# Questions at the interface: a minibinder for a salmonid B30.2/SPRY protein

A phenylalanine sits on a loop of this target, in a site it shares with tryptophans and a crowd of arginines. The target is a B30.2/SPRY domain-containing protein from Salmonidae, possibly just one domain of it, and our design is a 63-residue minibinder. Every structure and binding effect here comes from computation, with nothing measured.

Target sequence: MTDTGPKQASPLHPIPWPGAALSWLTFNPAPGHRRLTILPKEHRVMTKRVSSACHDDRFDISQWMAEQEYSEGYHYWDVDTSASASWAVGVSYPSIGRRDHLGRTANSWCLEWSRDKLCYWHDNIEEFIKHGCPSIVRLALDVTNGTLSFYSLSDSQTLLHCVEEGFTEPVRPVFWLFGLKPNNALSFPPWAS

Starting binder: VTEDDLPDLDKEEIATSRDQYRLFRKDNAGASVAETNALFHKFLKAFFGDEVDLDALVEVASQ

Predicted complex (target, then binder):
């Protein structure tokens, strides 16, 4: 039985590649990170001011992984970043450590908006991207042929950055939020419409 | 002023703020320390609002 999961009436931006598969990301709300509230029904993850006493977090910092893991093929997913002033969206190998910040290690890659700048990070090397703060970011991952692309989605799809990477381990989506302002969050499809 | 003066932040949030400060210094390499700290204070206010002692956080992060 095929999963009909996506709300198929939604407007669509062009698919990055022929045969690319939309990935519906899911997140385990337990054992959540002490500073994160994972809201599966709202398709949203947000920071919270009161740190919980939960200590079984995957990370010691306010990062989380999607449950999805890709060993082959073409995949894409979208993230609404408009509710946060400091975020990262990316991927890592499962081997990323509890205290490893996304993009600051050789086993992670990300697009980050922080310090009023858009940057690509990999292996602790920052590459500045001359672009304003995107509101929706699409990640397009070709594990088989080794590319990762980041797009800004608006009225059109604009390529922000593309890397060639011969992935040697399965790849997982990873996200970071910084700060405690109210409504500091990332949201994920399906959109509330 | 020490990390103990920031009871609303855990050690990893303080470490992240130190890392952000180092990057902010790199972004503003031509500015004085005082100018950089004032800009960093405004940066931190955007993320923490008034719920954290920002003067203490700037001081701890810049150490």
């Amino acid at each position: 039985m095929t999963d009909t999961g996506p709300k198929q009436a939604s407007p669509l931006h062009p698919i990055p590649w022929p045969g690319a598969a939309l990935s519906w990301l899911t997140f385990n709300p337990a054992p959540g990170h002490r500073r994160l509230t994972i809201l599966p029904k709202e398709h949203r993850v947000m920071t919270k001011r009161v740190s919980s006493a939960c200590h079984d977090d995957r990370f010691d910092i306010s990062q989380w992984m999607a449950e999805q893991e890709y060993s082959e093929g073409y995949h894409y997913w979208d993230v609404d970043t408009s509710a946060s002033a400091s975020w990262a969206v990316g991927v890592s190998y499962p081997s990323i450590g509890r205290r490893d910040h996304l993009g600051r290690t050789a086993n992670s890659w990300c697009l980050e908006w922080s310090r009023d700048k858009l940057c690509y990070w990999h292996d602790n090397i920052e590459e500045f991207i001359k672009h304003g703060c995107p509101s929706i970011v699409r990640l397009a991952l070709d594990v088989t042929n080794g590319t990762l692309s980041f797009y800004s989605l608006s009225d059109s799809q604009t390529l922000l950055h593309c890397v060639e990477e011969g992935f040697t381990e399965p790849v997982r989506p990873v996200f970071w939020l910084f700060g405690l302002k109210p409504n500091n969050a990332l949201s994920f499809p399906p959109w509330a419409s | 002023v020490t990390e103990d003066d920031l009871p609303d932040l855990d050690k990893e949030e303080i470490a992240t703020s130190r890392d952000q400060y180092r990057l902010f210094r790199k972004d503003n390499a031509g500015a004085s320390v005082a100018e950089t700290n004032a800009l960093f204070h405004k940066f931190l206010k955007a993320f923490f609002g008034d719920e954290v002692d920002l003067d203490a956080l700037v001081e701890v992060a810049s150490q």

Each variant makes one change to the incumbent, the best design so far, and is compared with it. Changes are always in the binder.

## 1. S17R

Q: Does S17R retain, exceed or fall short of the incumbent's predicted binding?

A: It falls far short. Ser17, on the binder's first helix, only grazes the target's Phe178. With arginine there, the model cannot place the binder reliably. A long, positive side chain may be hard to accommodate against this arginine-rich site.

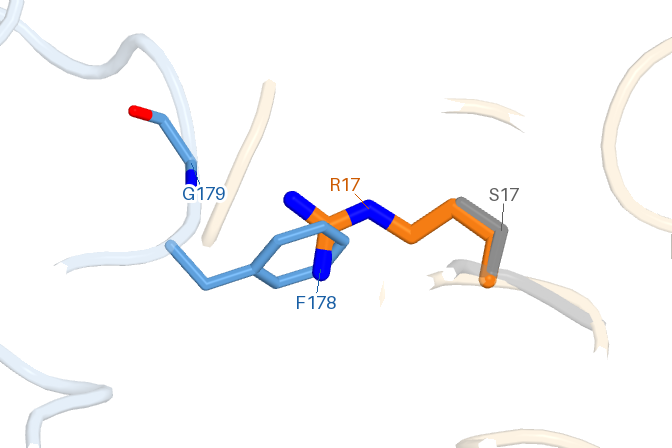
S17R laid onto the earlier design's pose near the target's Phe178 and Gly179, with the old side chain gray, the new one orange and target residues blue. Only one of the repeated predictions is pictured each time, with dashes for its possible hydrogen bonds; the text follows the consensus of the predictions, so the two can differ.

## 2. E12D

Q: A quick check on E12D: predicted gain, loss or wash?

A: A wash. Glu12, on the first helix, forms a salt bridge with the target's Arg99 but also rests against its like-charged Asp60. The shorter aspartate pairs with the target's Arg34 instead and touches Asp60 and Ile61. One ion pair seems to stand in for the other.

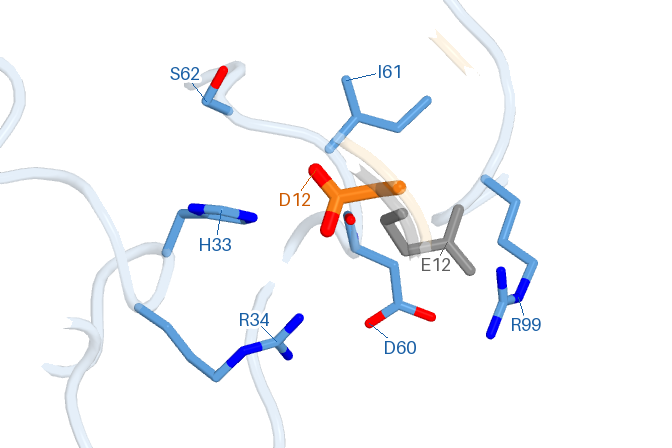
E12D with the target's Arg34, Asp60, Ile61 and Arg99.

## 3. E13R

Q: What's the likely effect of E13R?

A: Likely a large loss in binding. Glu13, on the first helix, lies against the target's Arg35 and forms a salt bridge with it. The variant has no dependable pose, plausibly because reversing the charge turns attraction into repulsion.

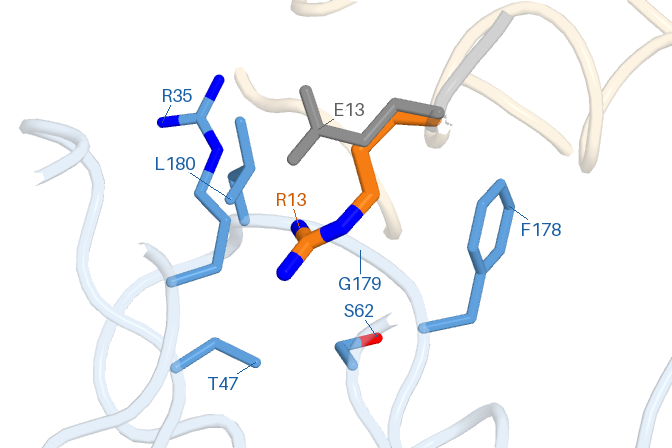
E13R laid onto the earlier design's pose, near the target's Arg35, Phe178 and Leu180.

## 4. L23F

Q: Is L23F predicted to harm or help the complex?

A: To harm it. Leu23, on the first helix, nestles against the target's Arg115 and Trp121. Phenylalanine is also hydrophobic, but its rigid ring may be too bulky here. The modelled placement is too uncertain to confirm that.

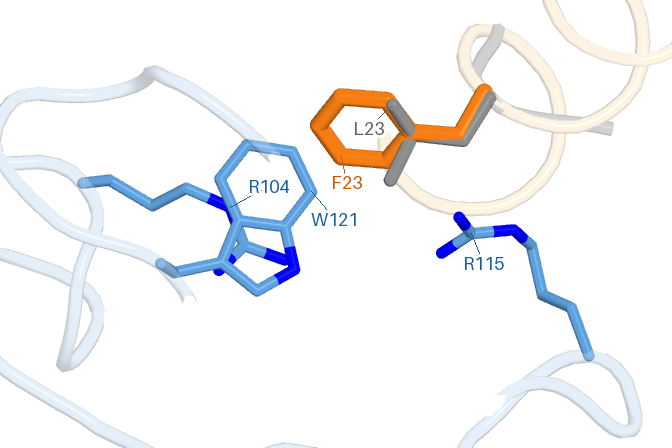
L23F with the target's Arg104, Arg115 and Trp121.

## 5. E51T

Q: Is E51T expected to match, beat or trail the incumbent?

A: To match it. Glu51, in the loop after the binder's second helix, leans on the target's Arg49. Threonine keeps that contact, makes a backbone hydrogen bond to Arg49 and reaches the target's Leu180, with no clear net benefit.

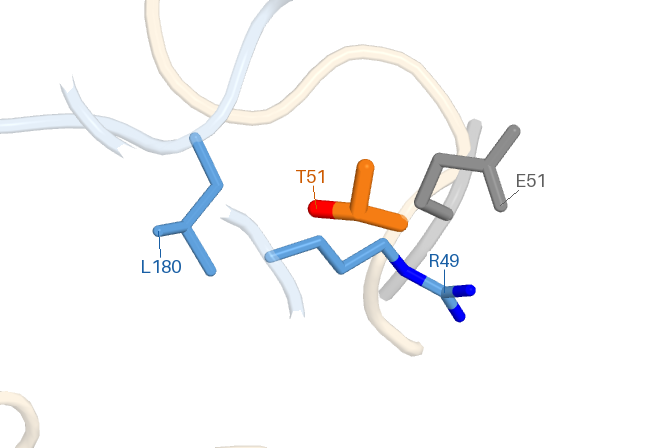
E51T with the target's Arg49 and Leu180.

## 6. L23V

Q: Gain, loss or wash for L23V, as modelled?

A: Loss. Valine still touches the target's Arg115 but no longer reaches Trp121. With both a larger and a smaller side chain faring worse, the position seems to suit leucine's size and shape.

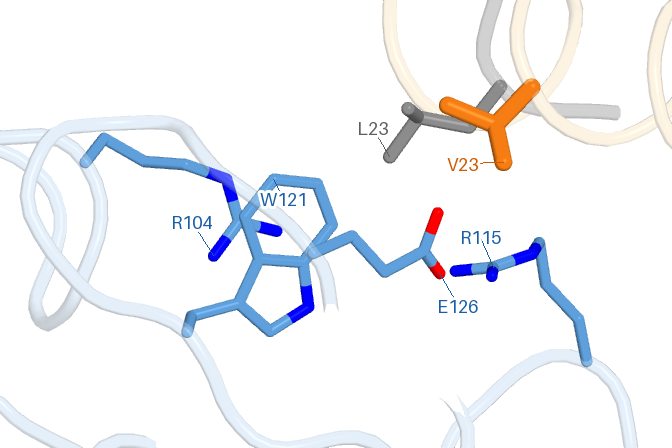
L23V with the target's Arg115 and Trp121.

## 7. D27Y

Q: What is D27Y likely to do?

A: Likely weaken binding a great deal. Asp27, on the first helix, forms salt bridges with the target's Arg115 and Lys117. Tyrosine offers bulk and no negative charge, and the binder finds no convincing position. The lost ion pairs are a reasonable suspect.

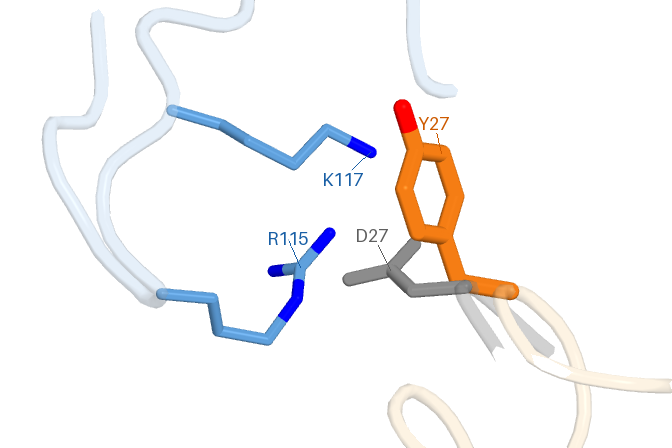
D27Y laid onto the earlier design's pose beside the target's Arg115 and Lys117.

## 8. E51Y

Q: Does the model find E51Y harmful or helpful?

A: Neither; roughly neutral. Like threonine, tyrosine keeps the contact with the target's Arg49 and adds Leu180. Elsewhere, the binder's Glu12 no longer has its charge close to the target's Asp60. Neither shift appears to count for much.

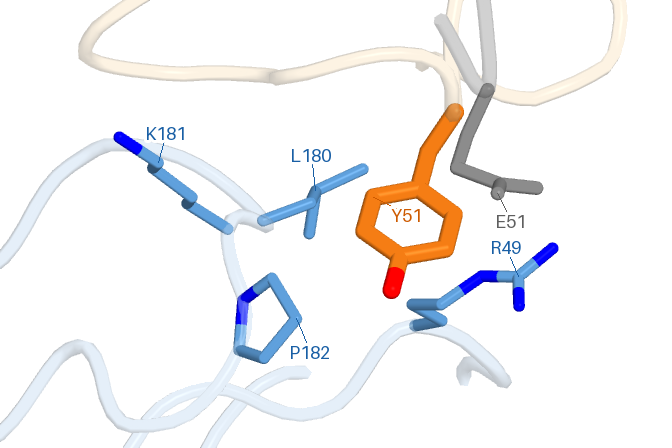
E51Y with the target's Arg49, Leu180 and Lys181.

## 9. E13W

Q: Does E13W retain, exceed or fall short of the incumbent's computed binding?

A: It retains it. The salt bridge to the target's Arg35 goes, but tryptophan spreads across Arg35, Thr47, Ser62, Phe178, Gly179 and Leu180. The binder's Glu12 also meets Arg35, and its repulsion with the target's Asp60 eases. Broad packing may repay the lost ion pair, so position 13 need not be acidic, although it fares badly when positive.

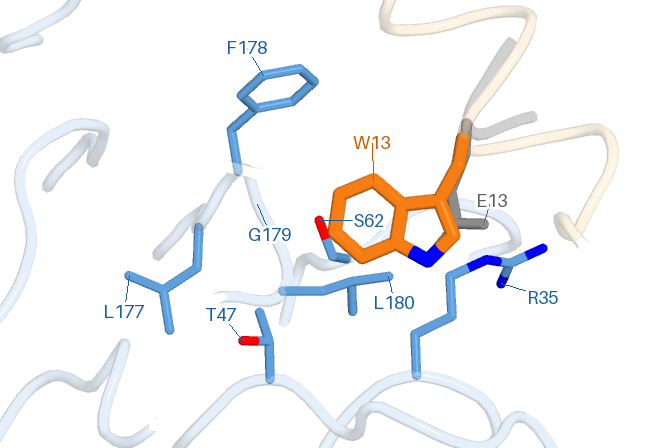
E13W with the target's Arg35, Thr47, Ser62, Phe178, Gly179 and Leu180.

## 10. D19Y

Q: A quick check on D19Y: is the prediction a gain, a loss or a wash?

A: A gain. Asp19, on the first helix, has no lasting contact with the target. The longer tyrosine reaches the target's Arg104 and forms a hydrogen bond, while the binder's Thr16 settles against the target's His101. Putting an idle position to work probably accounts for the improvement. D19Y is carried forward.

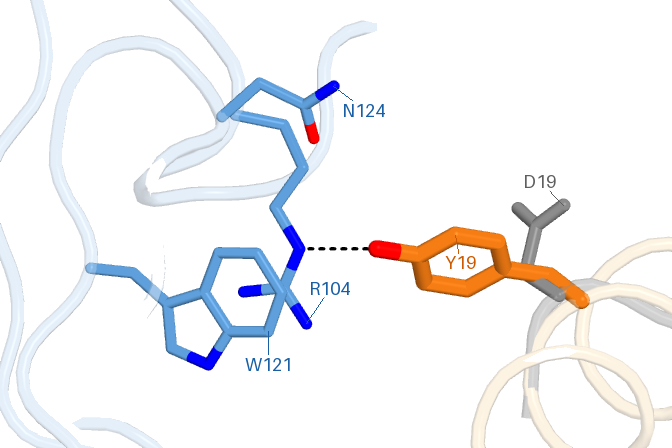
D19Y with the target's Arg104, Trp121 and Asn124.

## 11. S17N

Q: What's the likely effect of S17N?

A: Likely a gain in binding. Where serine only brushes the target's Phe178, asparagine rests firmly on it. The binder's Gln20 and Phe43 also close on that ring, and its Glu12 leans on the target's Arg99, though Glu51 loses a backbone hydrogen bond to the target's Arg49. A modest, neutral side chain seems to fit where arginine does not. S17N joins D19Y in the incumbent.

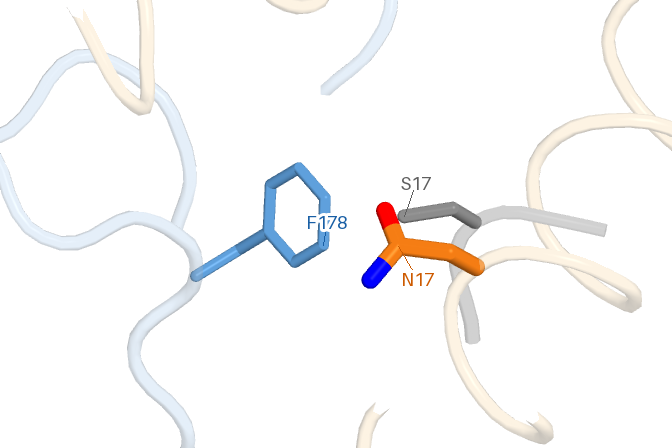
S17N with the target's Phe178.

## 12. E51F

Q: Is E51F expected to be harmful or helpful?

A: Very harmful. In this incumbent, Glu51 both touches the target's Arg49 and forms a salt bridge with it. Phenylalanine cannot pair charges, and no trustworthy pose emerges. Yet the similar tyrosine is neutral in the starting design. The background differs, and the contacts do not settle why the outcomes do.

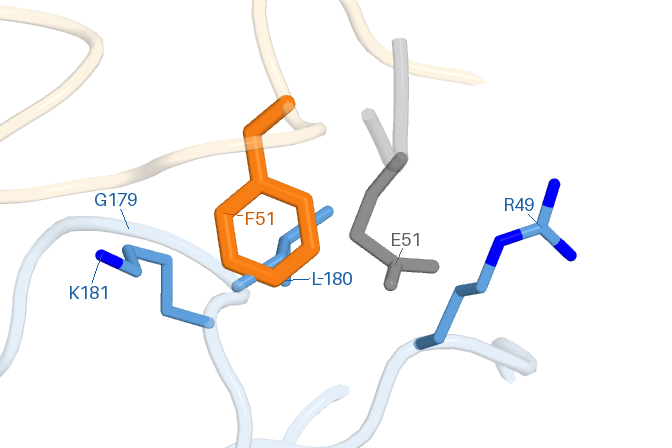
E51F laid onto the earlier design's pose near the target's Arg49, Leu180 and Lys181.

## 13. F47N

Q: Does F47N match, exceed or trail the incumbent in predicted binding?

A: It exceeds it by a wide margin. Phe47, on the second helix, lies against the target's Ala85, Ser86 and Phe178, with backbone hydrogen bonds to Leu180 and Lys181. Asparagine keeps those bonds and the packing on Ala85 and Phe178, and hydrogen-bonds to both the side chain and backbone of Ser86. The binder's Glu51 also regains its backbone bond to the target's Arg49.

The amide apparently satisfies polar groups that a phenyl ring can only cover. F47N is carried forward with D19Y and S17N.

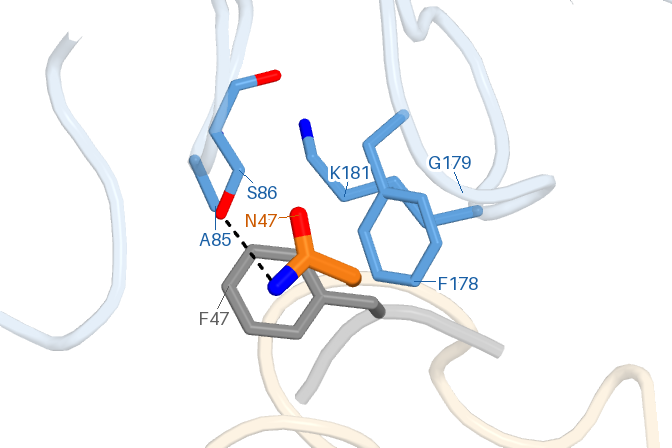
F47N with the target's Ala85, Ser86, Phe178 and Lys181.

## 14. D10W

Q: Gain, loss or wash in predicted binding for D10W?

A: Loss. Asp10, in the loop before the first helix, forms a salt bridge with the target's Arg34. Tryptophan goes to the target's Leu180 instead, as does the binder's Leu9. The binder's Glu12 pairs with the target's Arg34 and Arg35 and escapes the repulsion from Asp60. But the binder's Asp8 loses its backbone hydrogen bond to Arg35 and its salt bridge to the target's Arg49. The rearrangement seems to cost more than it returns.

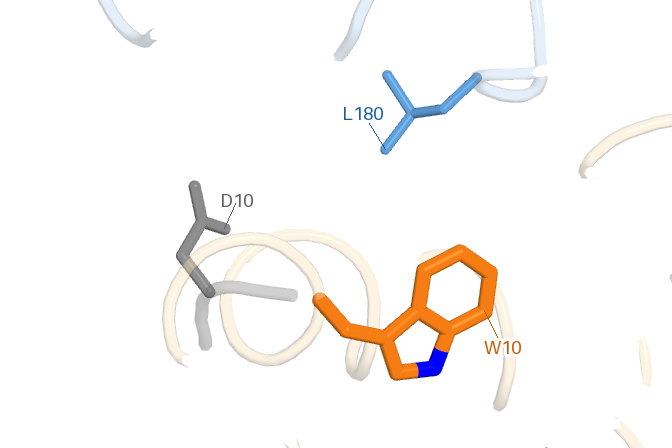
D10W with the target's Leu180, the old binder laid onto the new pose.

## 15. D10E

Q: What is the likely effect of D10E?

A: Likely no real change. Glutamate trades the salt bridge for packing on the target's Arg34 and Ser51, with a hydrogen bond to Ser51. Elsewhere, the binder's Leu23 regains contact with the target's Trp121, and its Glu12 comes off the target's Asp60. Since this salt bridge can be replaced, tryptophan's cost more plausibly lies in disturbing the loop.

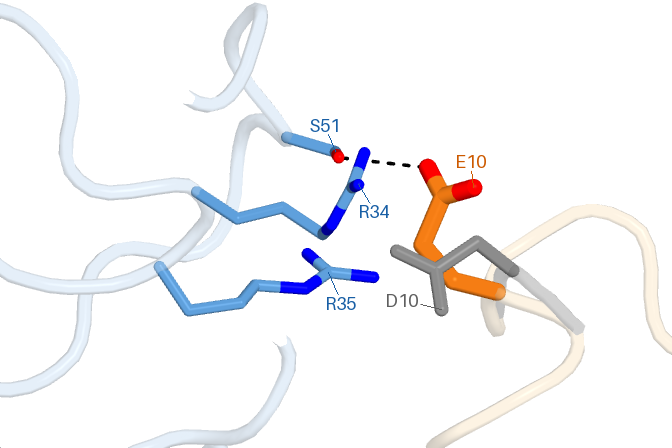
D10E with the target's Arg34, Arg35 and Ser51.

## 16. F43L

Q: Is F43L harmful or helpful to the modelled complex?

A: Neither; roughly neutral. Phe43, on the second helix, touches the target's Arg115 and Phe178. Leucine keeps only Arg115, but the binder's Leu44 takes up the contact with Phe178, and its Leu23 meets the target's Trp121. Neighbours seem to cover for the missing ring.

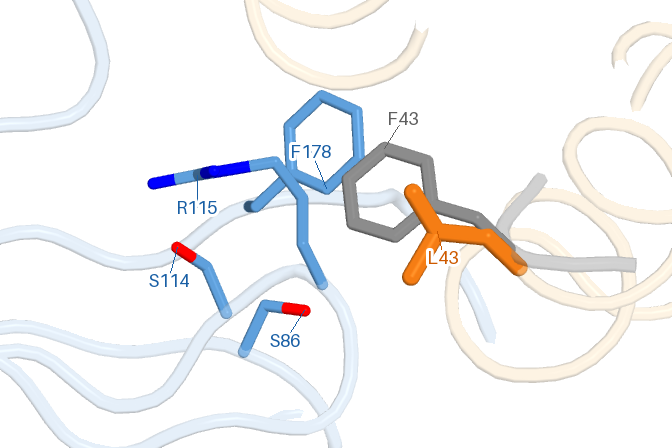
F43L with the target's Arg115 and Phe178.

## 17. E12V

Q: Should we expect E12V to retain, exceed or fall short of the incumbent's binding?

A: To retain it. Valine rests on the target's Asp60 and Ile61, shedding both the salt bridge to Arg99 and the repulsion from Asp60, which may roughly cancel. The binder's Asn47 also slips off the target's Ala85, with no evident cost.

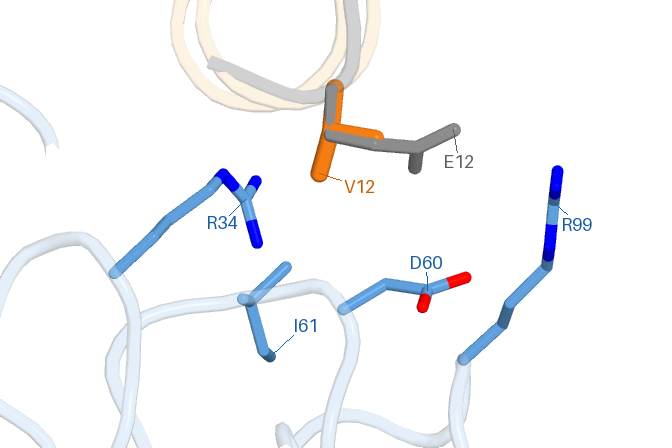
E12V with the target's Asp60, Ile61 and Arg99.

## 18. E12L

Q: A quick check on E12L: computed gain, loss or wash?

A: A wash. Leucine is likewise uncharged and touches the target's Asp60, Ile61 and Arg99. The binder's Tyr19 loses its packing against the target's Arg104. Acidic and hydrophobic side chains appear to serve about equally at position 12.

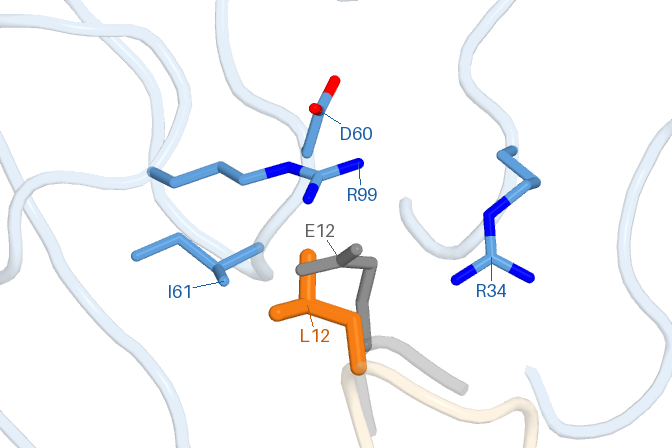
E12L with the target's Arg34, Asp60, Ile61 and Arg99.

## The best design

The best design is S17N+D19Y+F47N. It is predicted to bind far better than the starting design, and its interface is modelled with confidence.

Final binder: VTEDDLPDLDKEEIATNRYQYRLFRKDNAGASVAETNALFHKFLKANFGDEVDLDALVEVASQ

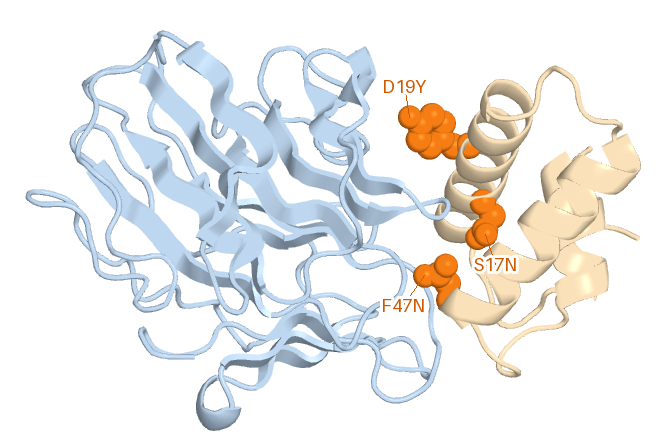
The whole final complex, with the target pale blue, the binder pale orange and the side chains changed by S17N+D19Y+F47N as orange spheres.

## What this target wants from a binder

The predictions favor close packing around the target's Phe178, supplied by the binder's Thr16, Asn17, Gln20, Phe43, Asn47 and Phe48. They also favor neutral polar side chains that reach a partner: asparagine at 47 for the target's Ser86, asparagine at 17 for Phe178, and tyrosine at 19 for Arg104.

Against the target's Arg115, they favor leucine at 23 and aspartate at 27, which also pairs with Lys117. The binder's Asp8, Asp10, Glu13 and Glu51 meet the target's Arg34, Arg35 and Arg49, though not every ion pair is essential. Position 13 accepts tryptophan, 10 accepts glutamate, 43 accepts leucine, and 12 tolerates every side chain tried. Position 51 accepts threonine or tyrosine in the starting design.

The changes to avoid, by these predictions, are arginine at 13 or 17, phenylalanine or valine at 23, tyrosine at 27, tryptophan at 10 and phenylalanine at 51.